# Nanobody side chains on a tryptophan-rich phosphodiesterase surface

The surface covered by the nanobody was largely hydrophobic, formed mainly by two helical stretches rich in tryptophan and a short loop. It belonged to a tRNA ligase phosphodiesterase domain-containing protein from an unclassified Trichocoleus, and the sequence used may be a single domain of that protein. All structures and outcomes described here were model predictions, not experimental findings.

Target sequence: MKGILWARLQSNLLLNPLYPNGQPHHITLRYGADRRWWFWLEGVHFVAVAQELAHNRRVQAIAVQLPWWVKILCTNPHPHITLSWIDGAKAKESNEMLSQPHTSFPIRLAVECRIEFKLFHD

Starting nanobody (VHH) sequence: QVQLQESGGGLVQAGGSLRLSCAASGSIGNIYAMGWYRQAPGKQREFVAISFAGNTRYAGSVKGRFTISRDNAKNTVYLQMNSLEPEDTAVYYCNVIDNGDFYWGQGTQVTVSA

Structure prediction before any mutation:
């Protein structure tokens, strides 16, 4: 069954959203993954470090540093948590924003995470 | 390309033990995880055990009876199978994750007789 391997945030981040939509929820590790091969990771806990609060005119995201054993799992070159976006934008735009010039503020926050598998049809 | 070779399968009576081995060779990058799946006749392939980043995970049906271990210097994973039951009869497949890519062995038959 296809879905998303992600790290669900286990605590609220006390960061001010710039835009009216969204809330911090997860870090995507593998999009379009097959649960048969990855489900054994479900329930694993780790701590990420939020190191950058970033935005452009459409989306705001938190760039994170993953432990090495989690980073190997991550297919995204810019691991992140999407925080907020304007009307008409989508959370997935954070990937492109982080790969392009953008507004950046350094931060340093511990983020407790739990690995989950989200089926596409849940 | 990573090649996997399983060994150690066979016929054993219920309550017996077997030790499976799987050696990885070829163009090995950075092995993240090594583990075992199995497929019984008429069933889909199912998870048995995996070793990754110094951690282990087991399927509920084998926990306490099977032990996975790994020799990183030899790129080899082992499955110690104790207290075997007829329901453990299956082809056992080695699985390796190397640089995010999945590799499978050819399988080794384990048959547990009553």
């Amino acid at each position: 069954m296809k879905g998303i391997l992600w790290a669900r945030l286990q605590s609220n981040l006390l960061l001010n959203p710039l835009y009216p939509n969204g809330q911090p929820h997860h870090i995507t590790l593998r999009y379009g993954a097959d649960r048969r091969w990855w489900f054994w990771l479900e329930g694993v806990h780790f701590v990420a470090v939020a190191q950058e609060l970033a935005h452009n005119r459409r989306v705001q995201a938190i760039a994170v540093q993953l432990p090495w054993w989690v980073k190997i799992l991550c297919t995204n070159p810019h691991p992140h948590i999407t925080l907020s976006w304007i009307d008409g934008a989508k959370a997935k735009e954070s990937n492109e924003m982080l790969s392009q010039p953008h507004t950046s503020f350094p931060i340093r926050l511990a983020v407790e995470c739990r690995i989950e598998f989200k089926l596409f049809h849940d | 390309q990573v090649q996997l070779q399983e060994s150690g399968g066979g016929l054993v009576q219920a309550g017996g033990s077997l030790r499976l081995s799987c050696a990885a060779s070829g163009s090995i990058g950075n092995i993240y995880a090594m583990g075992w799946y199995r497929q019984a006749p008429g069933k889909q392939r199912e998870f048995v055990a995996i070793s990754f980043a110094g951690n282990t995970r087991y399927a509920g049906s084998v926990k306490g009876r099977f032990t996975i271990s790994r020799d990183n210097a030899k790129n080899t994973v082992y499955l110690q199978m104790n207290s075997l039951e007829p329901e453990d009869t299956a082809v056992y497949y080695c699985n390796v994750i190397d640089n995010g890519d999945f590799y499978w062995g050819q399988g080794t038959q384990v048959t547990v007789s009553a």

Residues were numbered sequentially along each chain, not by an antibody scheme. One helical stretch of the target ran from Arg36 to Leu41, and the other included Trp69, Ile72 and Leu73. Each design was made from, and compared with, the baseline, meaning the best design up to that point. Changes always refer to nanobody residues.

## Loop contacts with the two helical stretches

Leucine in place of Ile50, in CDR2, ranked worse than the starting design. The isoleucine had rested against target Trp40, whereas the leucine design could not be placed reliably on the target. The two side chains are alike in size and hydrophobicity, so the position of the branch may have mattered.

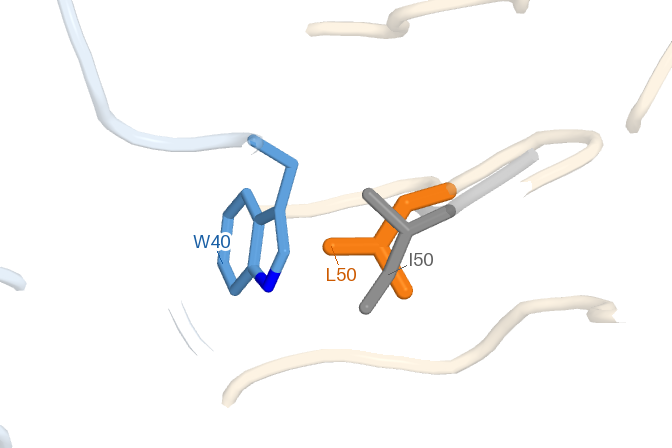
Leucine in place of Ile50 beside target Trp40, with the old side chain in gray, the new one in orange and the target in blue. These views use one predicted model apiece and draw its polar contacts as dashes; some don't hold up in repeat predictions, and the text doesn't count them.

With serine in place of Asn30, in CDR1, the ranking was essentially unchanged. The asparagine had only grazed target Ile72, and the serine made no lasting contact. There was apparently little to lose at this peripheral position, and the baseline stayed as it was.

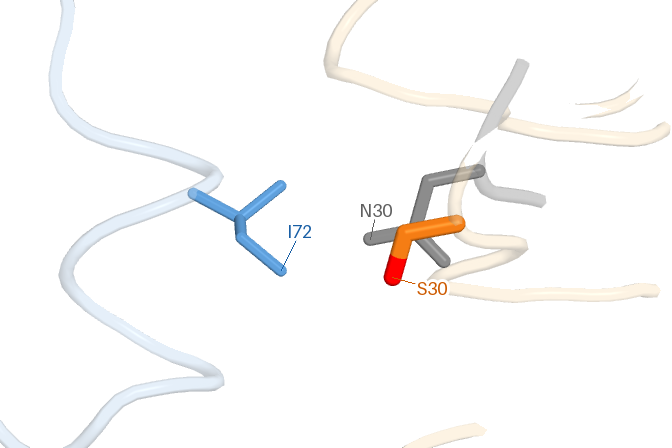
Serine in place of Asn30, near target Ile72.

A design with glycine in place of Ala53 (CDR2) and aspartate in place of Phe102 (CDR3) ranked lower. Ala53 had lain against target Trp69, and Phe102 against Trp37 and Trp38. No dependable binding arrangement emerged afterward. Setting a charged carboxylate against two tryptophans was a plausible cost, but the effects of the two changes could not be separated.

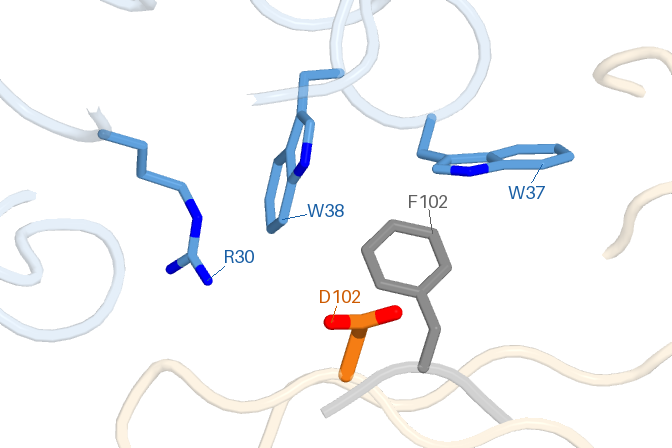
Aspartate in place of Phe102, with target Arg30, Trp37 and Trp38.

Methionine in place of Phe52, in CDR2, together with tyrosine in place of Phe102, was predicted to weaken binding greatly. Phe52 had covered target Trp40 and Leu41, and Phe102 the neighboring tryptophans, but the new complex was too uncertain to interpret. One change traded a rigid ring for a flexible chain and the other added a hydroxyl at a nonpolar contact. Either or both could have been responsible.

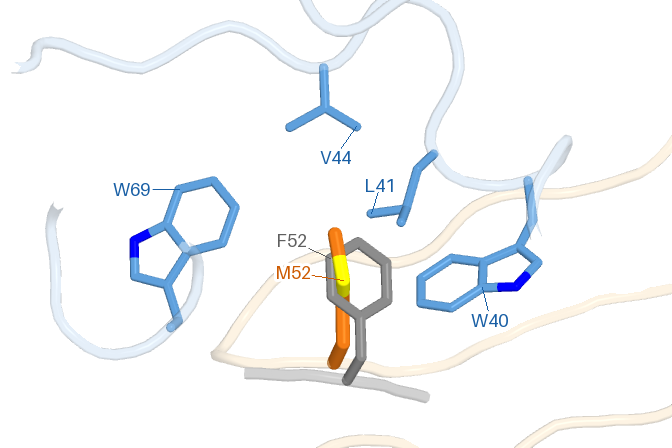
Methionine in place of Phe52, with target Trp40, Leu41, Val44 and Trp69.

Threonine in place of Ile50 ranked worse. The contact with target Trp40 gave way to an unresolved binding position. Threonine keeps the branching of isoleucine but is smaller and more polar, so it probably offered the tryptophan less nonpolar surface.

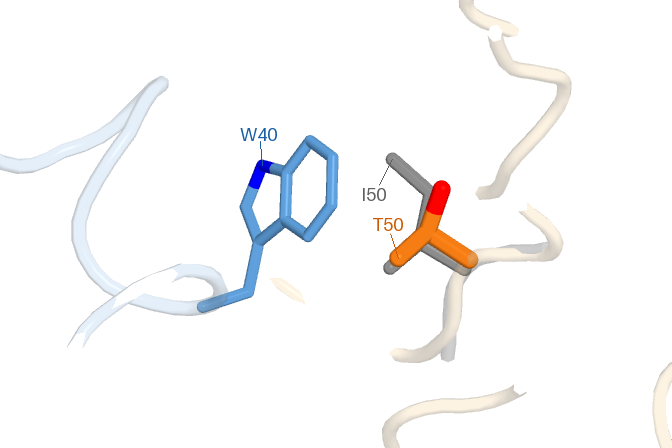
Threonine in place of Ile50, beside target Trp40.

## CDR2 along the stretch from Trp40 to Val44

Threonine in place of Ile50, combined with phenylalanine in place of Arg57 in CDR2, ranked about level with the baseline and was not carried forward. Arg57 had hydrogen-bonded to the backbone of target Trp40 and Glu42. Phe57 instead lay against Trp40, as did Thr50.

Elsewhere, nanobody Phe52 gained contact with target Ile72 and Leu73, and Ala53 with Trp68, while Tyr32 left Trp69 and Leu73, and Ile97 left Trp40. Since the threonine alone had ranked worse, the phenylalanine appeared to compensate, perhaps by supplying aromatic packing in a rearranged interface.

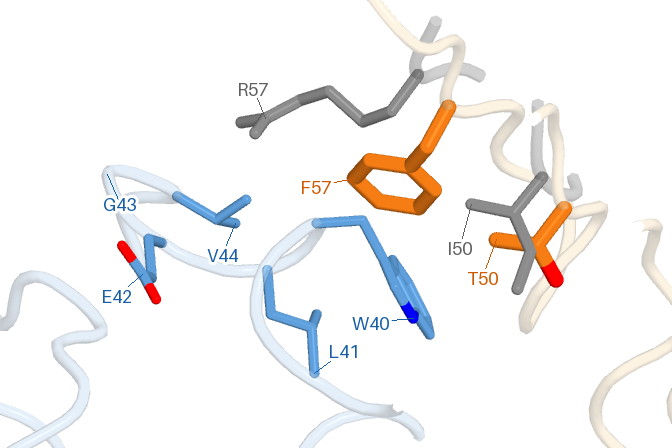
Phenylalanine in place of Arg57 and threonine in place of Ile50, with target Trp40 through Val44.

On its own, threonine in place of Arg57 ranked lower. The model no longer settled on a binding position. Threonine was probably too short to reach the backbone of target Trp40 and Glu42, and it lacked a ring that might have provided packing instead.

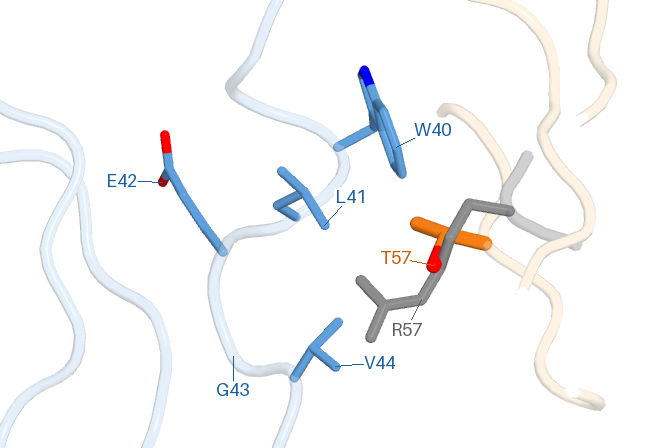
Threonine in place of Arg57, with target Trp40 through Val44.

Histidine in place of Phe52 was predicted to weaken binding. The phenyl ring had sat on target Trp40 and Leu41, while the histidine design gave no trustworthy arrangement. A smaller, more polar ring was presumably a poorer partner for these hydrophobic side chains.

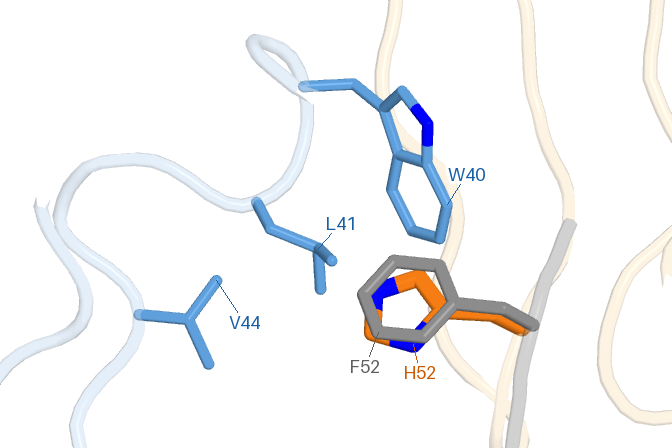
Histidine in place of Phe52, with target Trp40, Leu41 and Val44.

The design with valine in place of Phe52 also ranked worse. Its placement on the target was uncertain, so no new contacts could be assigned. Valine is nonpolar but short, and it likely could not cover Trp40 and Leu41 as the ring had.

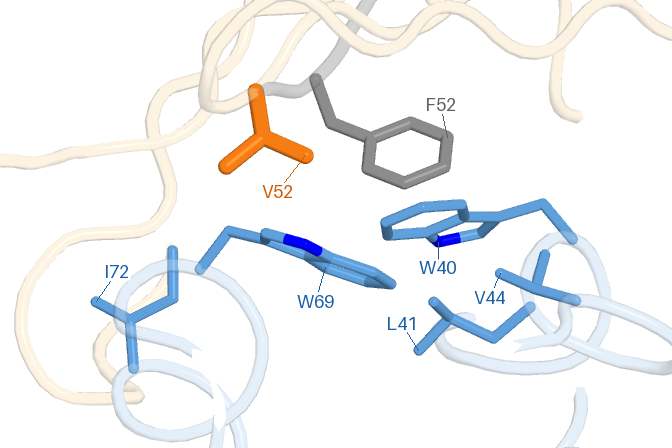
Valine in place of Phe52, with target Trp40, Leu41, Val44, Trp69 and Ile72.

## CDR3 and CDR2 over Trp37, Trp38 and Trp40

Isoleucine in place of Phe102 ranked better and became the baseline. Like the phenylalanine, it nestled against target Trp37 and Trp38, and nanobody Tyr32 now reached Trp40 as well. The site therefore did not seem to need an aromatic ring. A compact hydrophobic side chain may have fitted the tryptophans more easily, although the unchanged partners at position 102 did not themselves explain the gain.

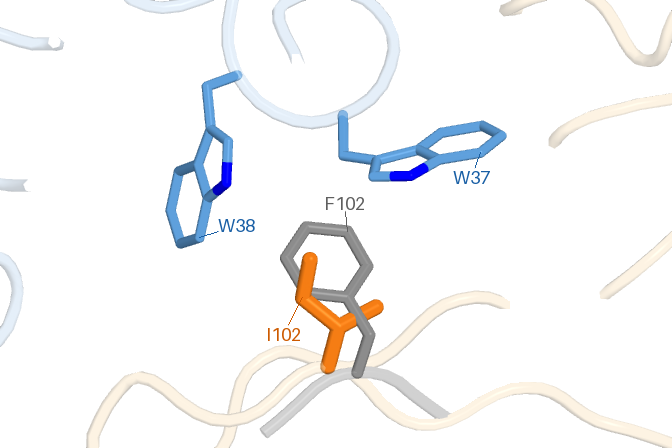
Isoleucine in place of Phe102, with target Trp37 and Trp38.

Glutamine in place of Arg57 ranked far below the new baseline. The arginine had bonded to the backbone of target Trp40 and Glu42, and without it the complex was poorly defined. Glutamine can donate hydrogen bonds, but it is shorter and uncharged, which may have made it an inadequate substitute.

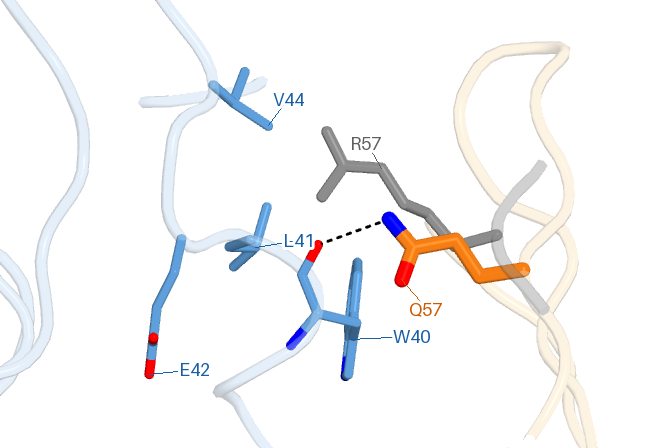
Glutamine in place of Arg57, with target Trp40, Leu41, Glu42 and Val44.

Asparagine in place of Arg57 was likewise predicted to weaken binding sharply. Again, no reliable arrangement replaced the one with the backbone bonds. Together with threonine and glutamine, this suggested that a neutral polar side chain supplied neither the reach of arginine nor the packing of phenylalanine.

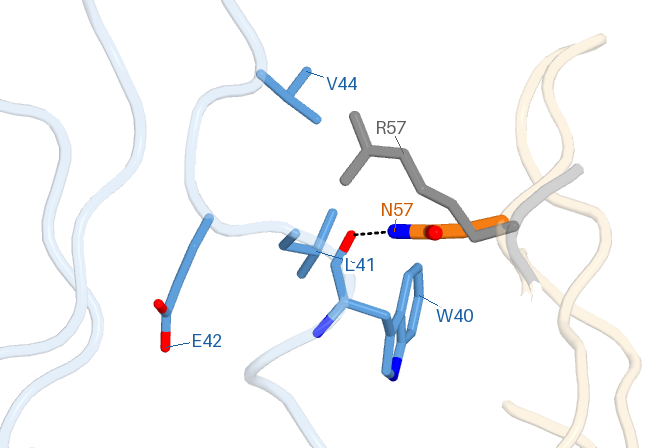
Asparagine in place of Arg57, with target Trp40, Leu41, Glu42 and Val44.

With arginine in place of Ile50, the design ranked far worse. The isoleucine had made a snug nonpolar contact with target Trp40, and the variant could not be positioned with any certainty. A long, charged side chain would probably have been hard to accommodate where even leucine had ranked lower.

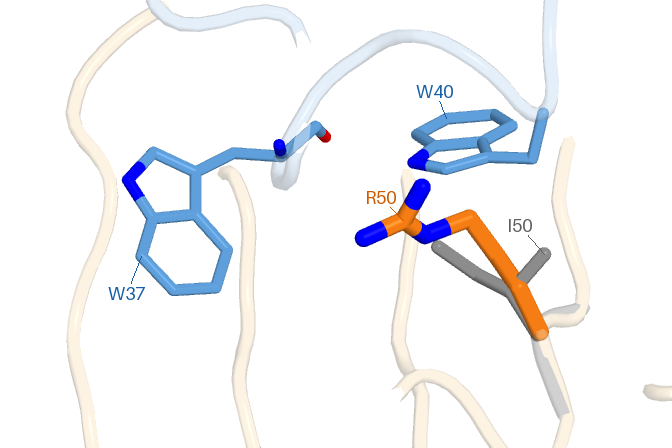
Arginine in place of Ile50, laid onto the earlier design's pose, with target Trp37 and Trp40.

Isoleucine in place of Phe52 ranked much lower. In this baseline the phenylalanine leaned on target Trp40, while the isoleucine design yielded no credible arrangement. As with valine, hydrophobicity alone seemed insufficient, pointing to a role for the broad, flat ring.

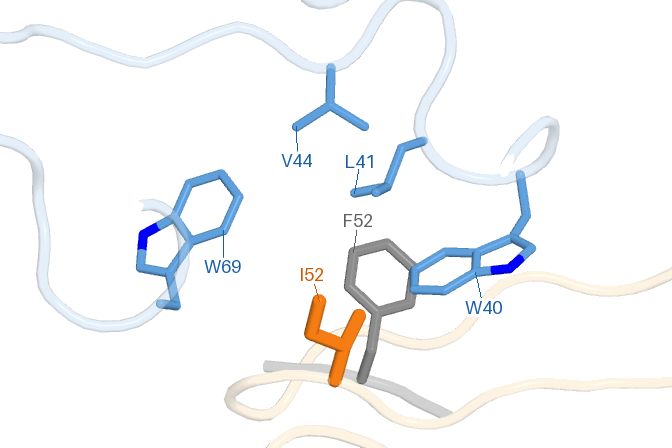
Isoleucine in place of Phe52, with target Trp40, Leu41, Val44 and Trp69.

## The loops around Trp40, Trp69 and Ile72

Tyrosine in place of Ala33, in CDR1, was predicted to strengthen binding greatly, and this design became the baseline. The alanine had only brushed target Trp40. The tyrosine contacted Trp40, Trp69, Ile72 and Leu73 and hydrogen-bonded to the backbone of Trp69. It thus bridged both helical stretches, probably filling space that the methyl group had left empty.

Nanobody Tyr32 gave up its contacts with target Trp40 and Leu73. Meanwhile, framework Tyr37 gained hydrogen bonds to target Trp40 and to the backbone of Trp37, and Gly100 in CDR3 formed a main-chain hydrogen bond with the backbone of target Ile72. The benefit may therefore have extended beyond the new ring.

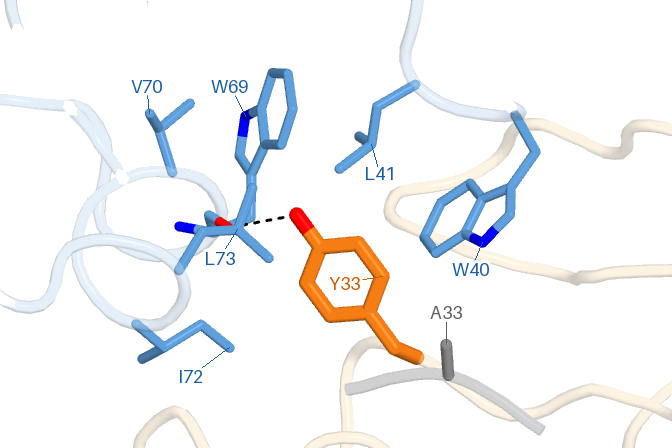
Tyrosine in place of Ala33, with target Trp40, Leu41, Trp69, Val70, Ile72 and Leu73.

Glycine in place of Ala53, paired with glutamine in place of Asp98 in CDR3, ranked higher, and both changes were carried forward. Position 53 lost its contact with target Trp69, and position 98 had no persistent target contact before or after. Nanobody Tyr32 also lost touch with Ile72, and Tyr37 lost its hydrogen bond to Trp40.

These losses did not account for the improvement. Greater loop flexibility or removal of a negative charge might have helped, but neither change was tested alone. The result did show that glycine at 53, previously paired with aspartate at 102, was compatible with a high-ranking design.

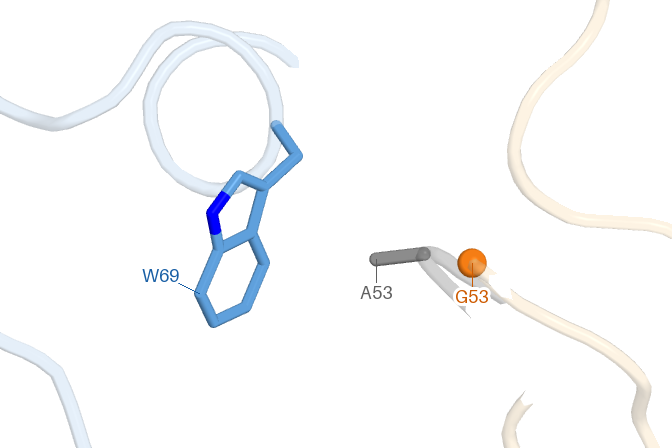
Glycine in place of Ala53, beside target Trp69.

Methionine in place of Gln98 and leucine in place of Gly100 left the ranking about the same, and neither was kept. Position 98 still made no stable contact with the target. Leu100 retained the main-chain hydrogen bond to target Arg30 but exchanged the backbone bond with Ile72 for side-chain packing on that residue. The gain and loss may have roughly cancelled.

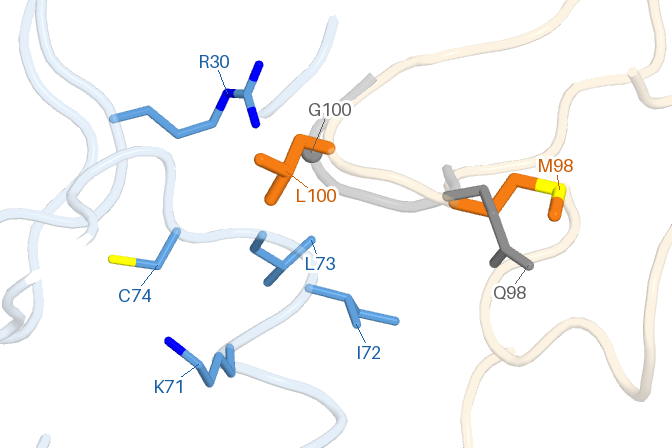
Leucine in place of Gly100 and methionine in place of Gln98, with target Arg30 and Lys71 through Cys74.

Leucine in place of Phe52 ranked worse. In this baseline the ring spanned target Trp40 and Val44, whereas leucine only skimmed Trp40. Nanobody Tyr37 regained its hydrogen bond to Trp40, evidently without making up the difference. The reduced packing supported the inference that position 52 needed a large, flat, nonpolar side chain.

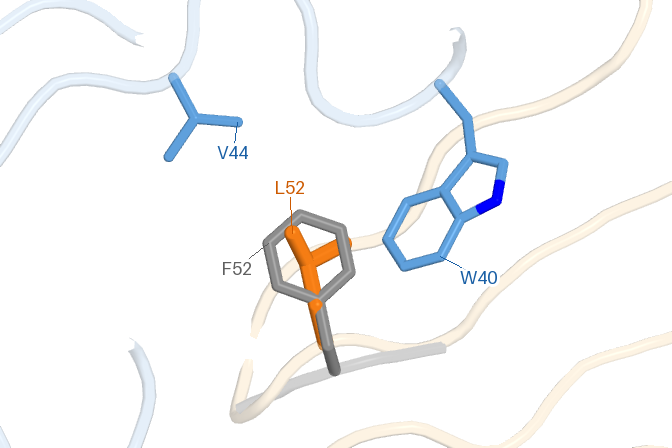
Leucine in place of Phe52, with target Trp40 and Val44.

A design carrying proline in place of Tyr33 and lysine in place of Arg57 ranked far lower. Lysine preserved the hydrogen bonds to the backbone of target Trp40 and Glu42. Proline still touched Trp40 and Ile72 but lost Leu73 and both the packing and the hydrogen bond at Trp69.

Nanobody Tyr32 also came away from target Trp68 and Trp69, although Ile31 picked up Trp68 and Phe52 picked up Trp69. The contacts pointed toward loss of the tyrosine as the main cost, but a contribution from lysine could not be excluded.

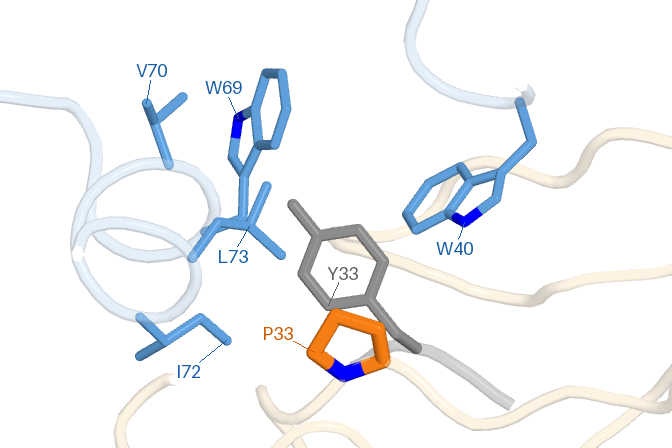
Proline in place of Tyr33, with target Trp40, Trp69, Val70, Ile72 and Leu73.

## The interface as a whole

The best design carried tyrosine in place of Ala33, glycine in place of Ala53, glutamine in place of Asp98 and isoleucine in place of Phe102. It ranked far better than the starting nanobody, and its interface was predicted with confidence.

Best design sequence: QVQLQESGGGLVQAGGSLRLSCAASGSIGNIYYMGWYRQAPGKQREFVAISFGGNTRYAGSVKGRFTISRDNAKNTVYLQMNSLEPEDTAVYYCNVIQNGDIYWGQGTQVTVSA

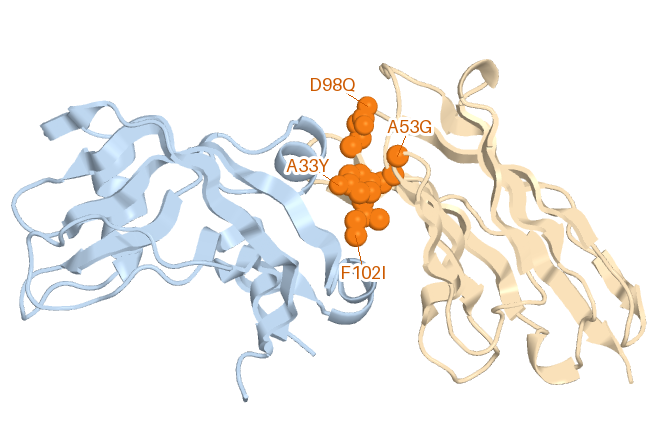
The whole complex, with the target in pale blue, the nanobody in pale orange and the side chains that differ from the start as orange spheres.

The predictions favored close hydrophobic cover of the target's tryptophans, supported by hydrogen bonds to its backbone. Around target Trp40, they favored isoleucine at nanobody position 50, phenylalanine at 52 and, above all, tyrosine at 33, which reached across to Trp69, Ile72 and Leu73. Arginine at 57 secured the backbone of Trp40 and Glu42. Lysine made the same bonds and phenylalanine offered packing instead, but each was seen only alongside another change.

Against target Trp37 and Trp38, the predictions preferred a compact isoleucine at 102 to phenylalanine. Nanobody Tyr32, Ile97 and Gly100, with framework Tyr37, Arg45, Phe47 and Trp104, completed the modelled interface. Gly53 and Gln98 were favored as a pair, for reasons the contacts left open.

The predictions disfavored smaller or non-aromatic side chains at 52, neutral polar ones at 57, and leucine, arginine or an uncompensated threonine at 50. Proline at 33 and aspartate or tyrosine at 102 also appeared best avoided, although that evidence came only from paired changes.